The starting design was a 90-residue minibinder that lay along a strand of its target, a probable nitrogen regulatory protein P-II from Pseudomonadota.

Target sequence: MPNTHPCKLVVIIAEEALEGPLAKDVMALGAHGYTVSDVRGCGSHGMRSGVWDADSSIRMEILCDADTSLAITRHVEDAYFRNYAMVTYVADVGVLRPEKFVR

Starting sequence: SDYEVLEESIKIIDQKDDDELRRFLDEQLPDYPGLGAHLVALVLPGTSFTVFFNRRDSDGGWINYTIIIRREGDQIIVYLRVVRIPPPPN

Predicted structure:
Amino acid sequence: MPNTHPCKLVVIIAEEALEGPLAKDVMALGAHGYTVSDVRGCGSHGMRSGVWDADSSIRMEILCDADTSLAITRHVEDAYFRNYAMVTYVADVGVLRPEKFVR
Amino acid sequence: SDYEVLEESIKIIDQKDDDELRRFLDEQLPDYPGLGAHLVALVLPGTSFTVFFNRRDSDGGWINYTIIIRREGDQIIVYLRVVRIPPPPN
């Protein structure tokens, strides 16, 4: 069984226009890096939500330590939740090379 | 105040009933089809899993959701907090 180290995965689903501001914010809060992918879904409400719409939504992923994950989630709620529809979740994961993502 | 707590509750689901958890999450996340099932798969025994999301209220404000899920023994424990944020004055 591979030797893994505990780490947090922060996932932010948001409209693609927020990629720039979110990337700047997470790096300033202590992230060592992030990945972004386009994300697609189909809602029963049609085009009312832009967040899960394939052409307007991104999934940003940040591997980080617990203190950084709390800083990011608090900041997203404080700075973004008043103006933009978003989903943020935090999961516990194991990583093989933690020095790339923590401290 | 700028915030109003609309609901704060705990729901208990039988540990074997991932379909009930998925249905609960789907009901809370109608704008994100398929996400509920994905999130169920991320809930590991002995850890807390947290999701935050919001939706637009009819008056231009927001409804903010916090859901915390734990698998403990023969139960899935789901904490829900729902907060209304009115639009800024002006």
């Amino acid at each position: 069984m591979p030797n893994t180290h505990p780490c947090k995965l922060v996932v932010i689903i948001a409209e693609e226009a927020l990629e720039g501001p979110l990337a700047k914010d997470v790096m300033a809060l202590g992230a060592h890096g992030y990945t972004v992918s386009d994300v697609r879904g189909c809602g029963s409400h049609g085009m009312r939500s832009g967040v899960w719409d394939a052409d307007s939504s991104i999934r940003m992923e940040i591997l980080c330590d617990a203190d950084t994950s709390l800083a990011i989630t608090r900041h997203v709620e404080d700075a973004y939740f008043r103006n933009y529809a978003m989903v943020t979740y935090v999961a516990d994961v194991g990583v093989l090379r933690p020095e790339k993502f923590v401290r | 105040s700028d915030y109003e707590v609309l609901e704060e509750s705990i729901k208990i689901i039988d540990q074997k009933d991932d379909d009930e958890l998925r249905r609960f999450l789907d009901e809370q996340l109608p704008d994100y089809p398929g996400l509920g099932a994905h999130l169920v798969a991320l809930v590991l025994p002995g850890t807390s899993f947290t999701v935050f999301f919001n939706r637009r209220d009819s008056d231009g404000g927001w409804i903010n959701y916090t859901i915390i899920i734990r698998r403990e023994g023969d139960q899935i424990i789901v904490y829900l907090r729902v907060v209304r944020i009115p639009p800024p004055p002006n």

Every structure and binding outcome described here was computed rather than measured. The binder's second strand paired with target M86, T88 and V90 through backbone hydrogen bonds. Its second helix covered target V87 and Y89, the preceding loop reached target W52, and its third strand met the target loop from R82 to A85. Each design was made from the running best, initially this starting sequence.

Design 1 combined N54L in the second strand with N64I in the third. N54 had hydrogen-bonded to the backbone of target F81, Y84 and M86, while N64 only grazed target E77 and F81. With these edits in place, the binder was predicted to fall far short of the running best. It could not be placed reliably on the target, possibly because leucine lacks asparagine's hydrogen-bonding amide, although the edits were not separated.

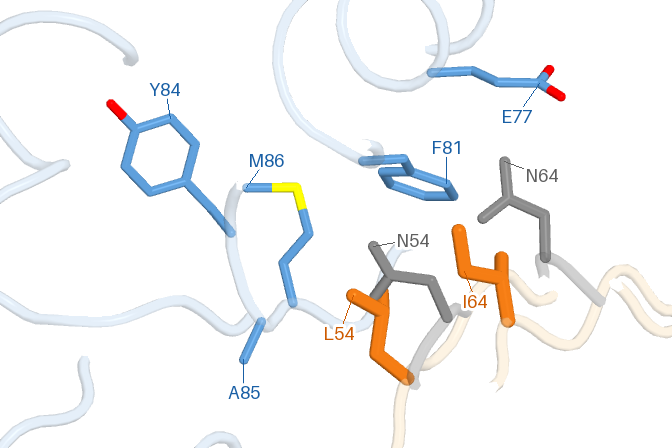
N54L and N64I near target E77, F81, Y84 and M86, with old side chains in gray, new ones in orange and target residues in blue. Dashes in these pictures mark polar contacts in a single prediction; the text goes by what most predictions agree on, which may be fewer bonds.

Design 2 carried L39I in the second helix and L in place of F at second-strand position 52 (F52L). L39 had rested on target Y89, and F52 on target T73, F81 and T88. The prediction was enhanced binding, and both edits were carried forward. I39 made no consistent contact, while L52 kept target F81 and the backbone bond to T88. These reduced contacts did not explain the gain.

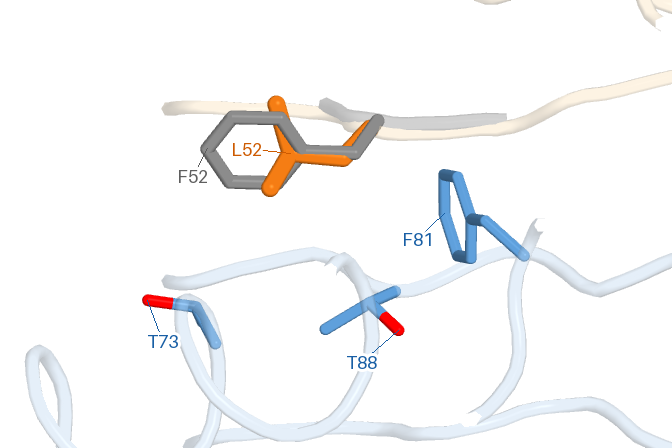
F52L with target T73, F81 and T88.

Design 3 paired P30T, at a loop position with no lasting target contact, with N54M, at the asparagine bonded to the target backbone. The modelled edits probably left the binder holding the target far less tightly. No dependable binding arrangement emerged. Methionine also lacks an amide, which may have mattered, though the loss of proline could have contributed.

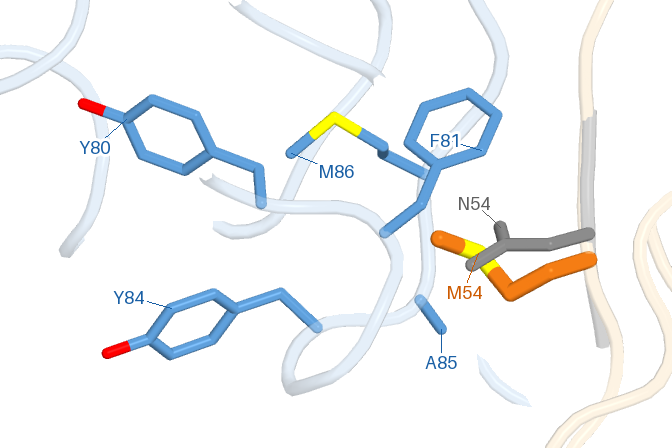
N54M with target Y80, F81, Y84, A85 and M86.

Design 4 introduced D31R and L52V. Loop residue D31 had no stable partner, and L52 had leaned on target F81. Carrying both, the binder formed a predicted interaction weaker than that of the running best. R31 gained a backbone bond to target W52, and V52 touched target E77 and F81 while staying paired with T88, so the contacts gave no clear reason for the decline.

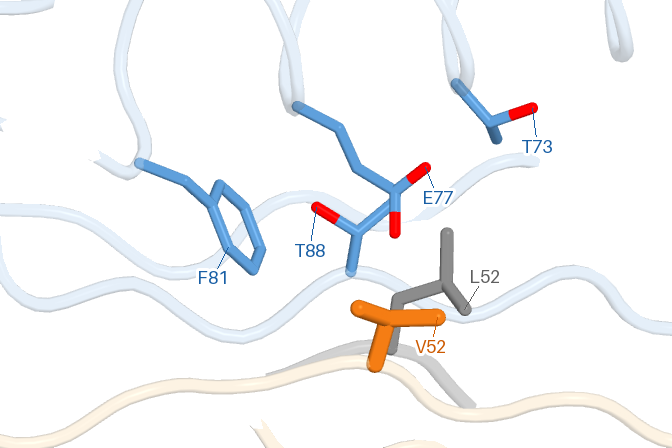
L52V with target T73, E77, F81 and T88.

Design 5 changed neighbouring strand residues through F53Y and N54M. F53 had covered target V87, beside the hydrogen bonds of N54. On this prediction, the edits would make binding far weaker. The binder's position was left uncertain. The recurrence of N54M with a different partner pointed toward the missing amide, without clearing F53Y.

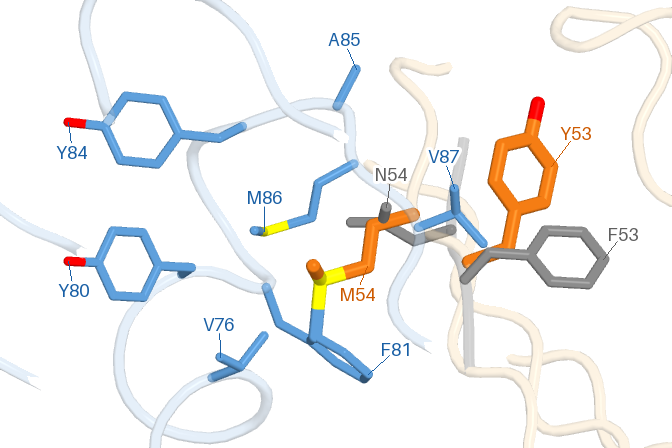
F53Y and N54M with target F81, Y84, M86 and V87.

Design 6 made the single edit H38E in the second helix, where histidine had only brushed target R59 and Y89. With it in place, the binder was predicted to outperform the running best by a large margin, and the edit was kept. E38 formed a salt bridge with target R59 and both hydrogen-bonded to and lay against target Y89. Its carboxylate apparently suited a site offering a positive charge beside a tyrosine hydroxyl.

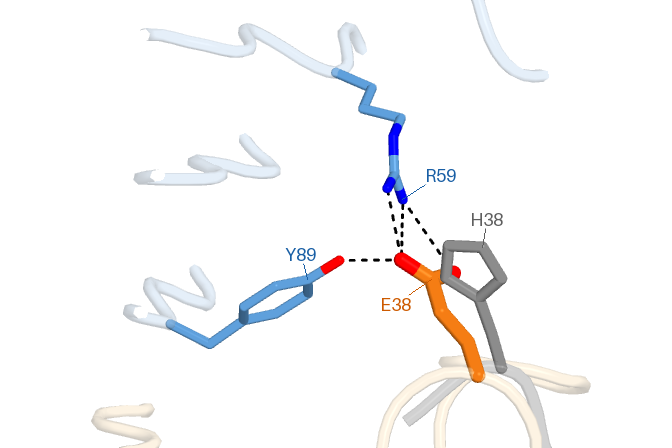
H38E with target R59 and Y89.

Design 7 combined W62I in the third strand with I85G in the fourth. W62 had spanned target R82 to A85 and hydrogen-bonded to the R82 backbone, whereas I85 scarcely reached that arginine. The prediction was reduced binding. I62 touched only target R82 and G85 had no regular contact, although binder L29 gained target V87. Losing the broad indole and its hydrogen bond was a plausible cause, but glycine may also have loosened its strand.

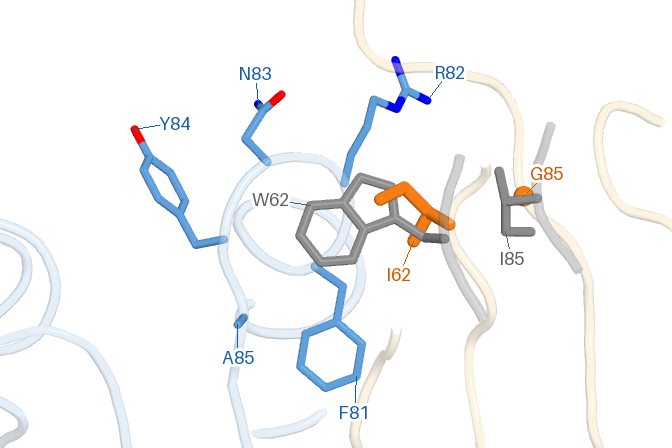
W62I and I85G with target F81 to A85.

Design 8 carried Y32L and N54I. In the running best, loop residue Y32 lay against target I13 and V87, and N54 retained its hydrogen bonds. The modelled edits probably left the binder far less tightly bound. The binder shifted, and L32 met target I13 and W52. I54 kept contact with target F81 and backbone pairing with M86, but the side-chain hydrogen bonds were gone, a likely contributor to the loss.

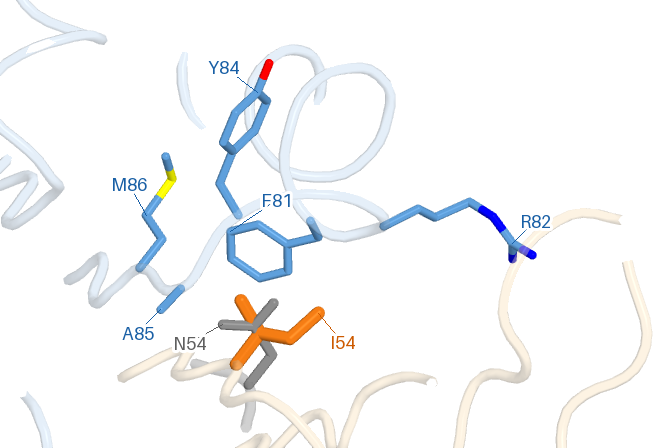
N54I with target F81, R82, Y84, A85 and M86.

Design 9 made the edit V51I at a second-strand residue resting on target Y89. Carrying it, the binder formed a predicted interaction that roughly matched the running best, which stayed unchanged. I51 still met target Y89, and new contacts arose from binder Y32 and P33 to target W52 and from binder I39 to target Y89. The site seemed to accept the extra carbon without benefiting from it.

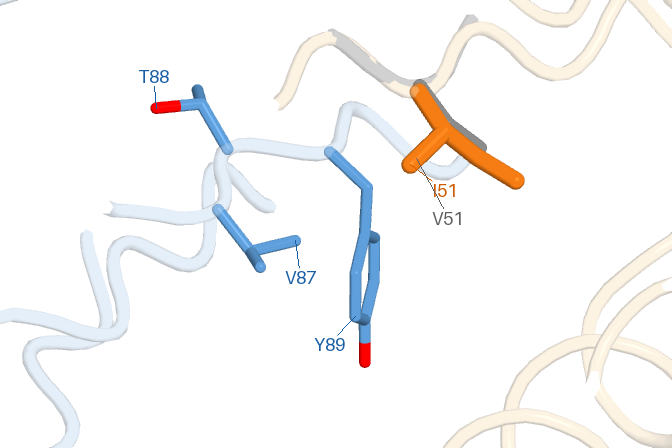
V51I with target V87, T88 and Y89.

Design 10 joined Y32L to V51L, replacing the tyrosine on target I13 and V87 and the valine on target Y89. On this prediction, binding would be little different, and neither edit was retained. L32 touched target I13, W52 and V87, while L51 only skimmed target V87 to Y89. Both leucines may have been tolerated, or their effects may have cancelled.

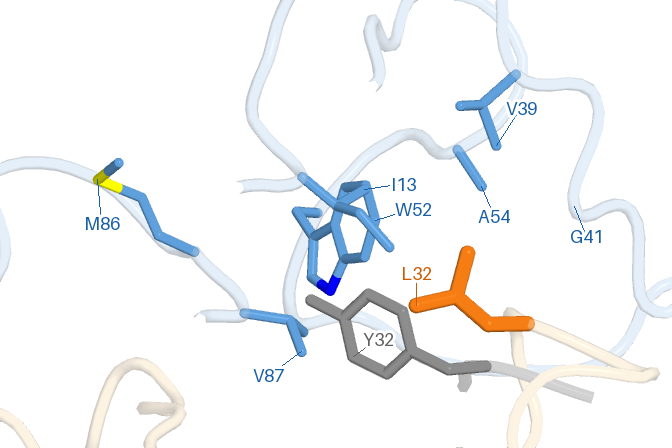
Y32L with target I13, W52 and V87.

Design 11 paired Y32L, at the same loop tyrosine, with E38D, at the glutamate engaging target R59 and Y89. With these in place, the binder was predicted to underperform the running best. L32 met target I13, W52 and A54, and binder L35 lost target I13 and Y89. D38 hardly reached target R59 and made no bond to Y89. Aspartate keeps the charge but is one carbon shorter, suggesting that reach mattered, though E38D was not tried alone.

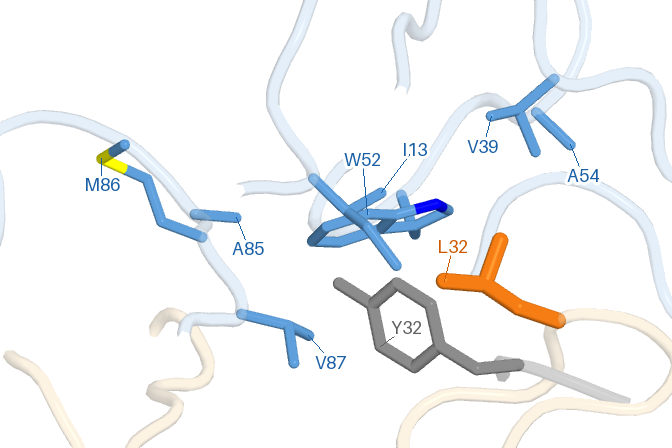
Y32L with target I13, W52, A54 and V87.

Design 12 introduced L35V in the second helix and F49R in the second strand. L35 had contacted target I13 and Y89, and F49 target Y89 and A91. The prediction was greatly reduced binding. V35 kept only target I13, R49 kept only target A91, and binder T47 lost target D92. Both edited positions thus withdrew from target Y89, and although binder I39 now touched it, poorer nonpolar cover of that ring was a likely cost.

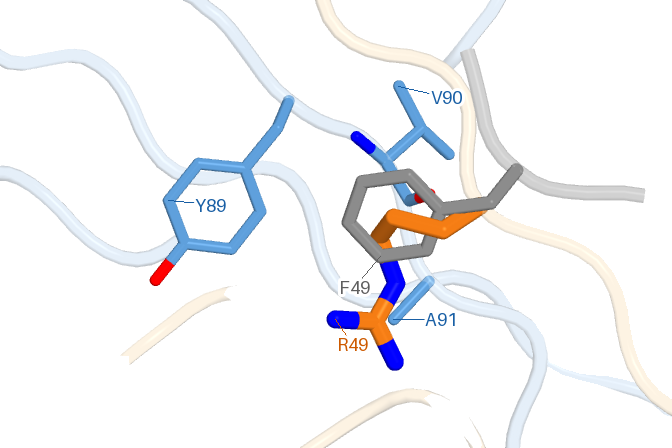
F49R with target Y89, V90 and A91.

Design 13 altered the same two neighbours of target Y89 through L35S and F49M. The modelled edits probably left the binder attached far less tightly. M49 preserved contact with target Y89 and A91, whereas S35 had no persistent partner. This suggested that a small polar residue could not stand in for the leucine, although a cost from methionine was not excluded.

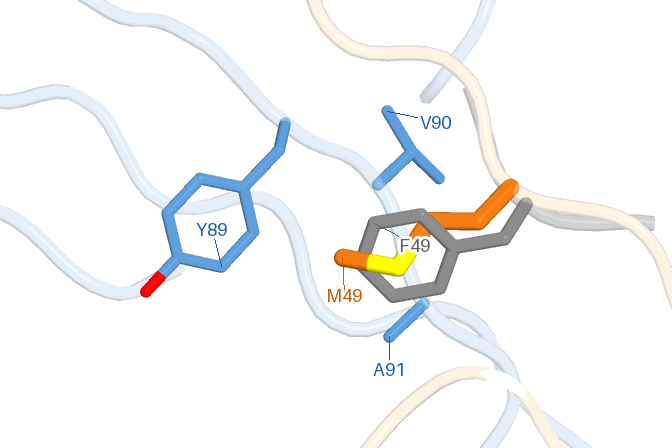
F49M with target Y89, V90 and A91.

Design 14 combined L44R and T50Y. Loop residue L44 had made marginal contact with target D92, and T50 had paired with the backbone of target V90. Carrying both, the binder formed a predicted interaction about equal to that of the running best, and the edits were not kept. R44 found no steady partner, and Y50 maintained the backbone bond, which presumably depended little on the side chain.

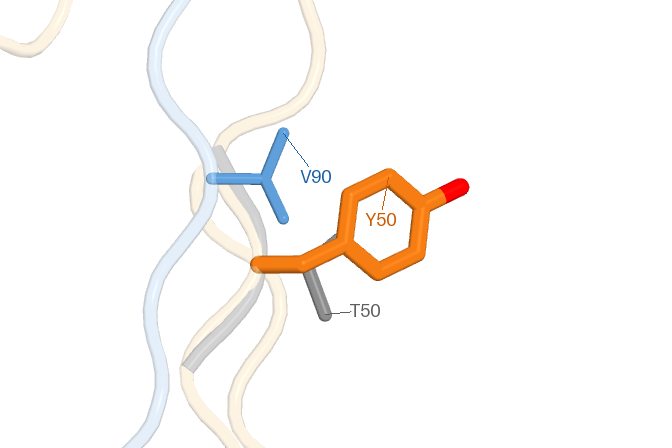
T50Y with target V90.

Design 15 carried E38Y and N54V, replacing the glutamate at target R59 and Y89 and the asparagine at target F81, Y84 and M86. On this prediction, the edits would make binding much weaker. No trustworthy placement was obtained. Tyrosine lacks the negative charge and valine the amide, so either edit or both could have been responsible.

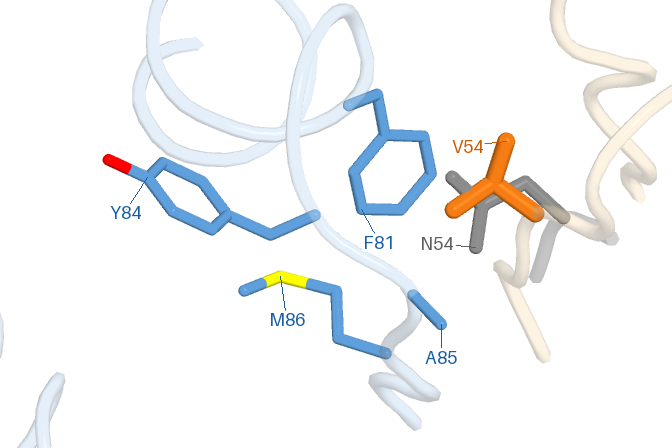
N54V with target F81, Y84, A85 and M86.

Design 16 paired F49V with V51L. F49 had covered target Y89 and A91, and V51 had adjoined target Y89. With these in place, the binder was predicted to outperform the running best, and both edits were kept. The new residues preserved those contacts, and binder I39 also reached target Y89. A smaller side chain beside a larger one may have improved the fit around the ring, but neither edit was isolated.

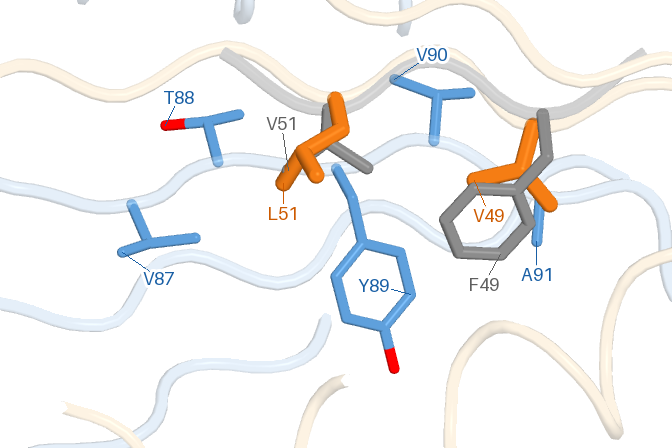
F49V and V51L with target V87 to A91.

Design 16 was the best overall, carrying H38E, L39I, F49V, V51L and F52L. Its predicted binding was far better than that of the starting design, and its interface was modelled with confidence.

Final sequence: SDYEVLEESIKIIDQKDDDELRRFLDEQLPDYPGLGAEIVALVLPGTSVTLLFNRRDSDGGWINYTIIIRREGDQIIVYLRVVRIPPPPN

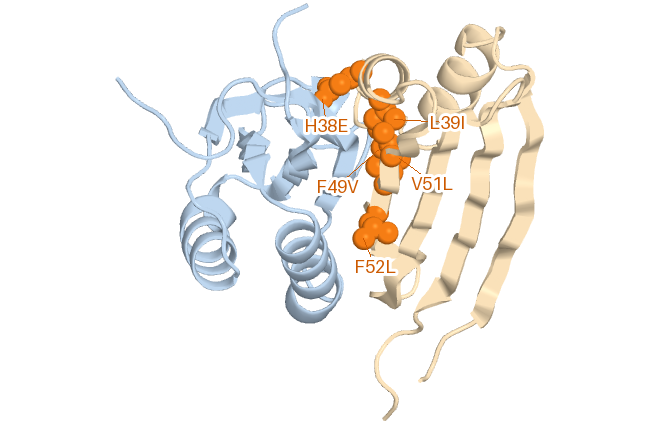
The final complex, with the target in pale blue, the binder in pale orange and side chains that differ from the start as orange spheres.

Taken together, the predictions favored a binder strand paired with target V90, T88 and M86 through positions 50, 52 and 54. Position 50 accepted threonine or tyrosine, and the best designs had leucine at 52 against target F81. They favored asparagine at 54, whose amide can bond to the target backbone: every design replacing it fared far worse, though each had a second edit. The clearest single gain came from glutamate at 38, with the charge and length to engage target R59 and Y89.

Around target Y89, the predictions favored nonpolar binder side chains, in the final design L35, I39, L42, V49 and L51. Binder Y32 and F53 covered target V87, and W62 spread across target R82 to A85. On the evidence of paired edits, the choices to avoid were nonpolar residues at 54, aspartate or tyrosine at 38, smaller residues at 35 or 62, and arginine at 49.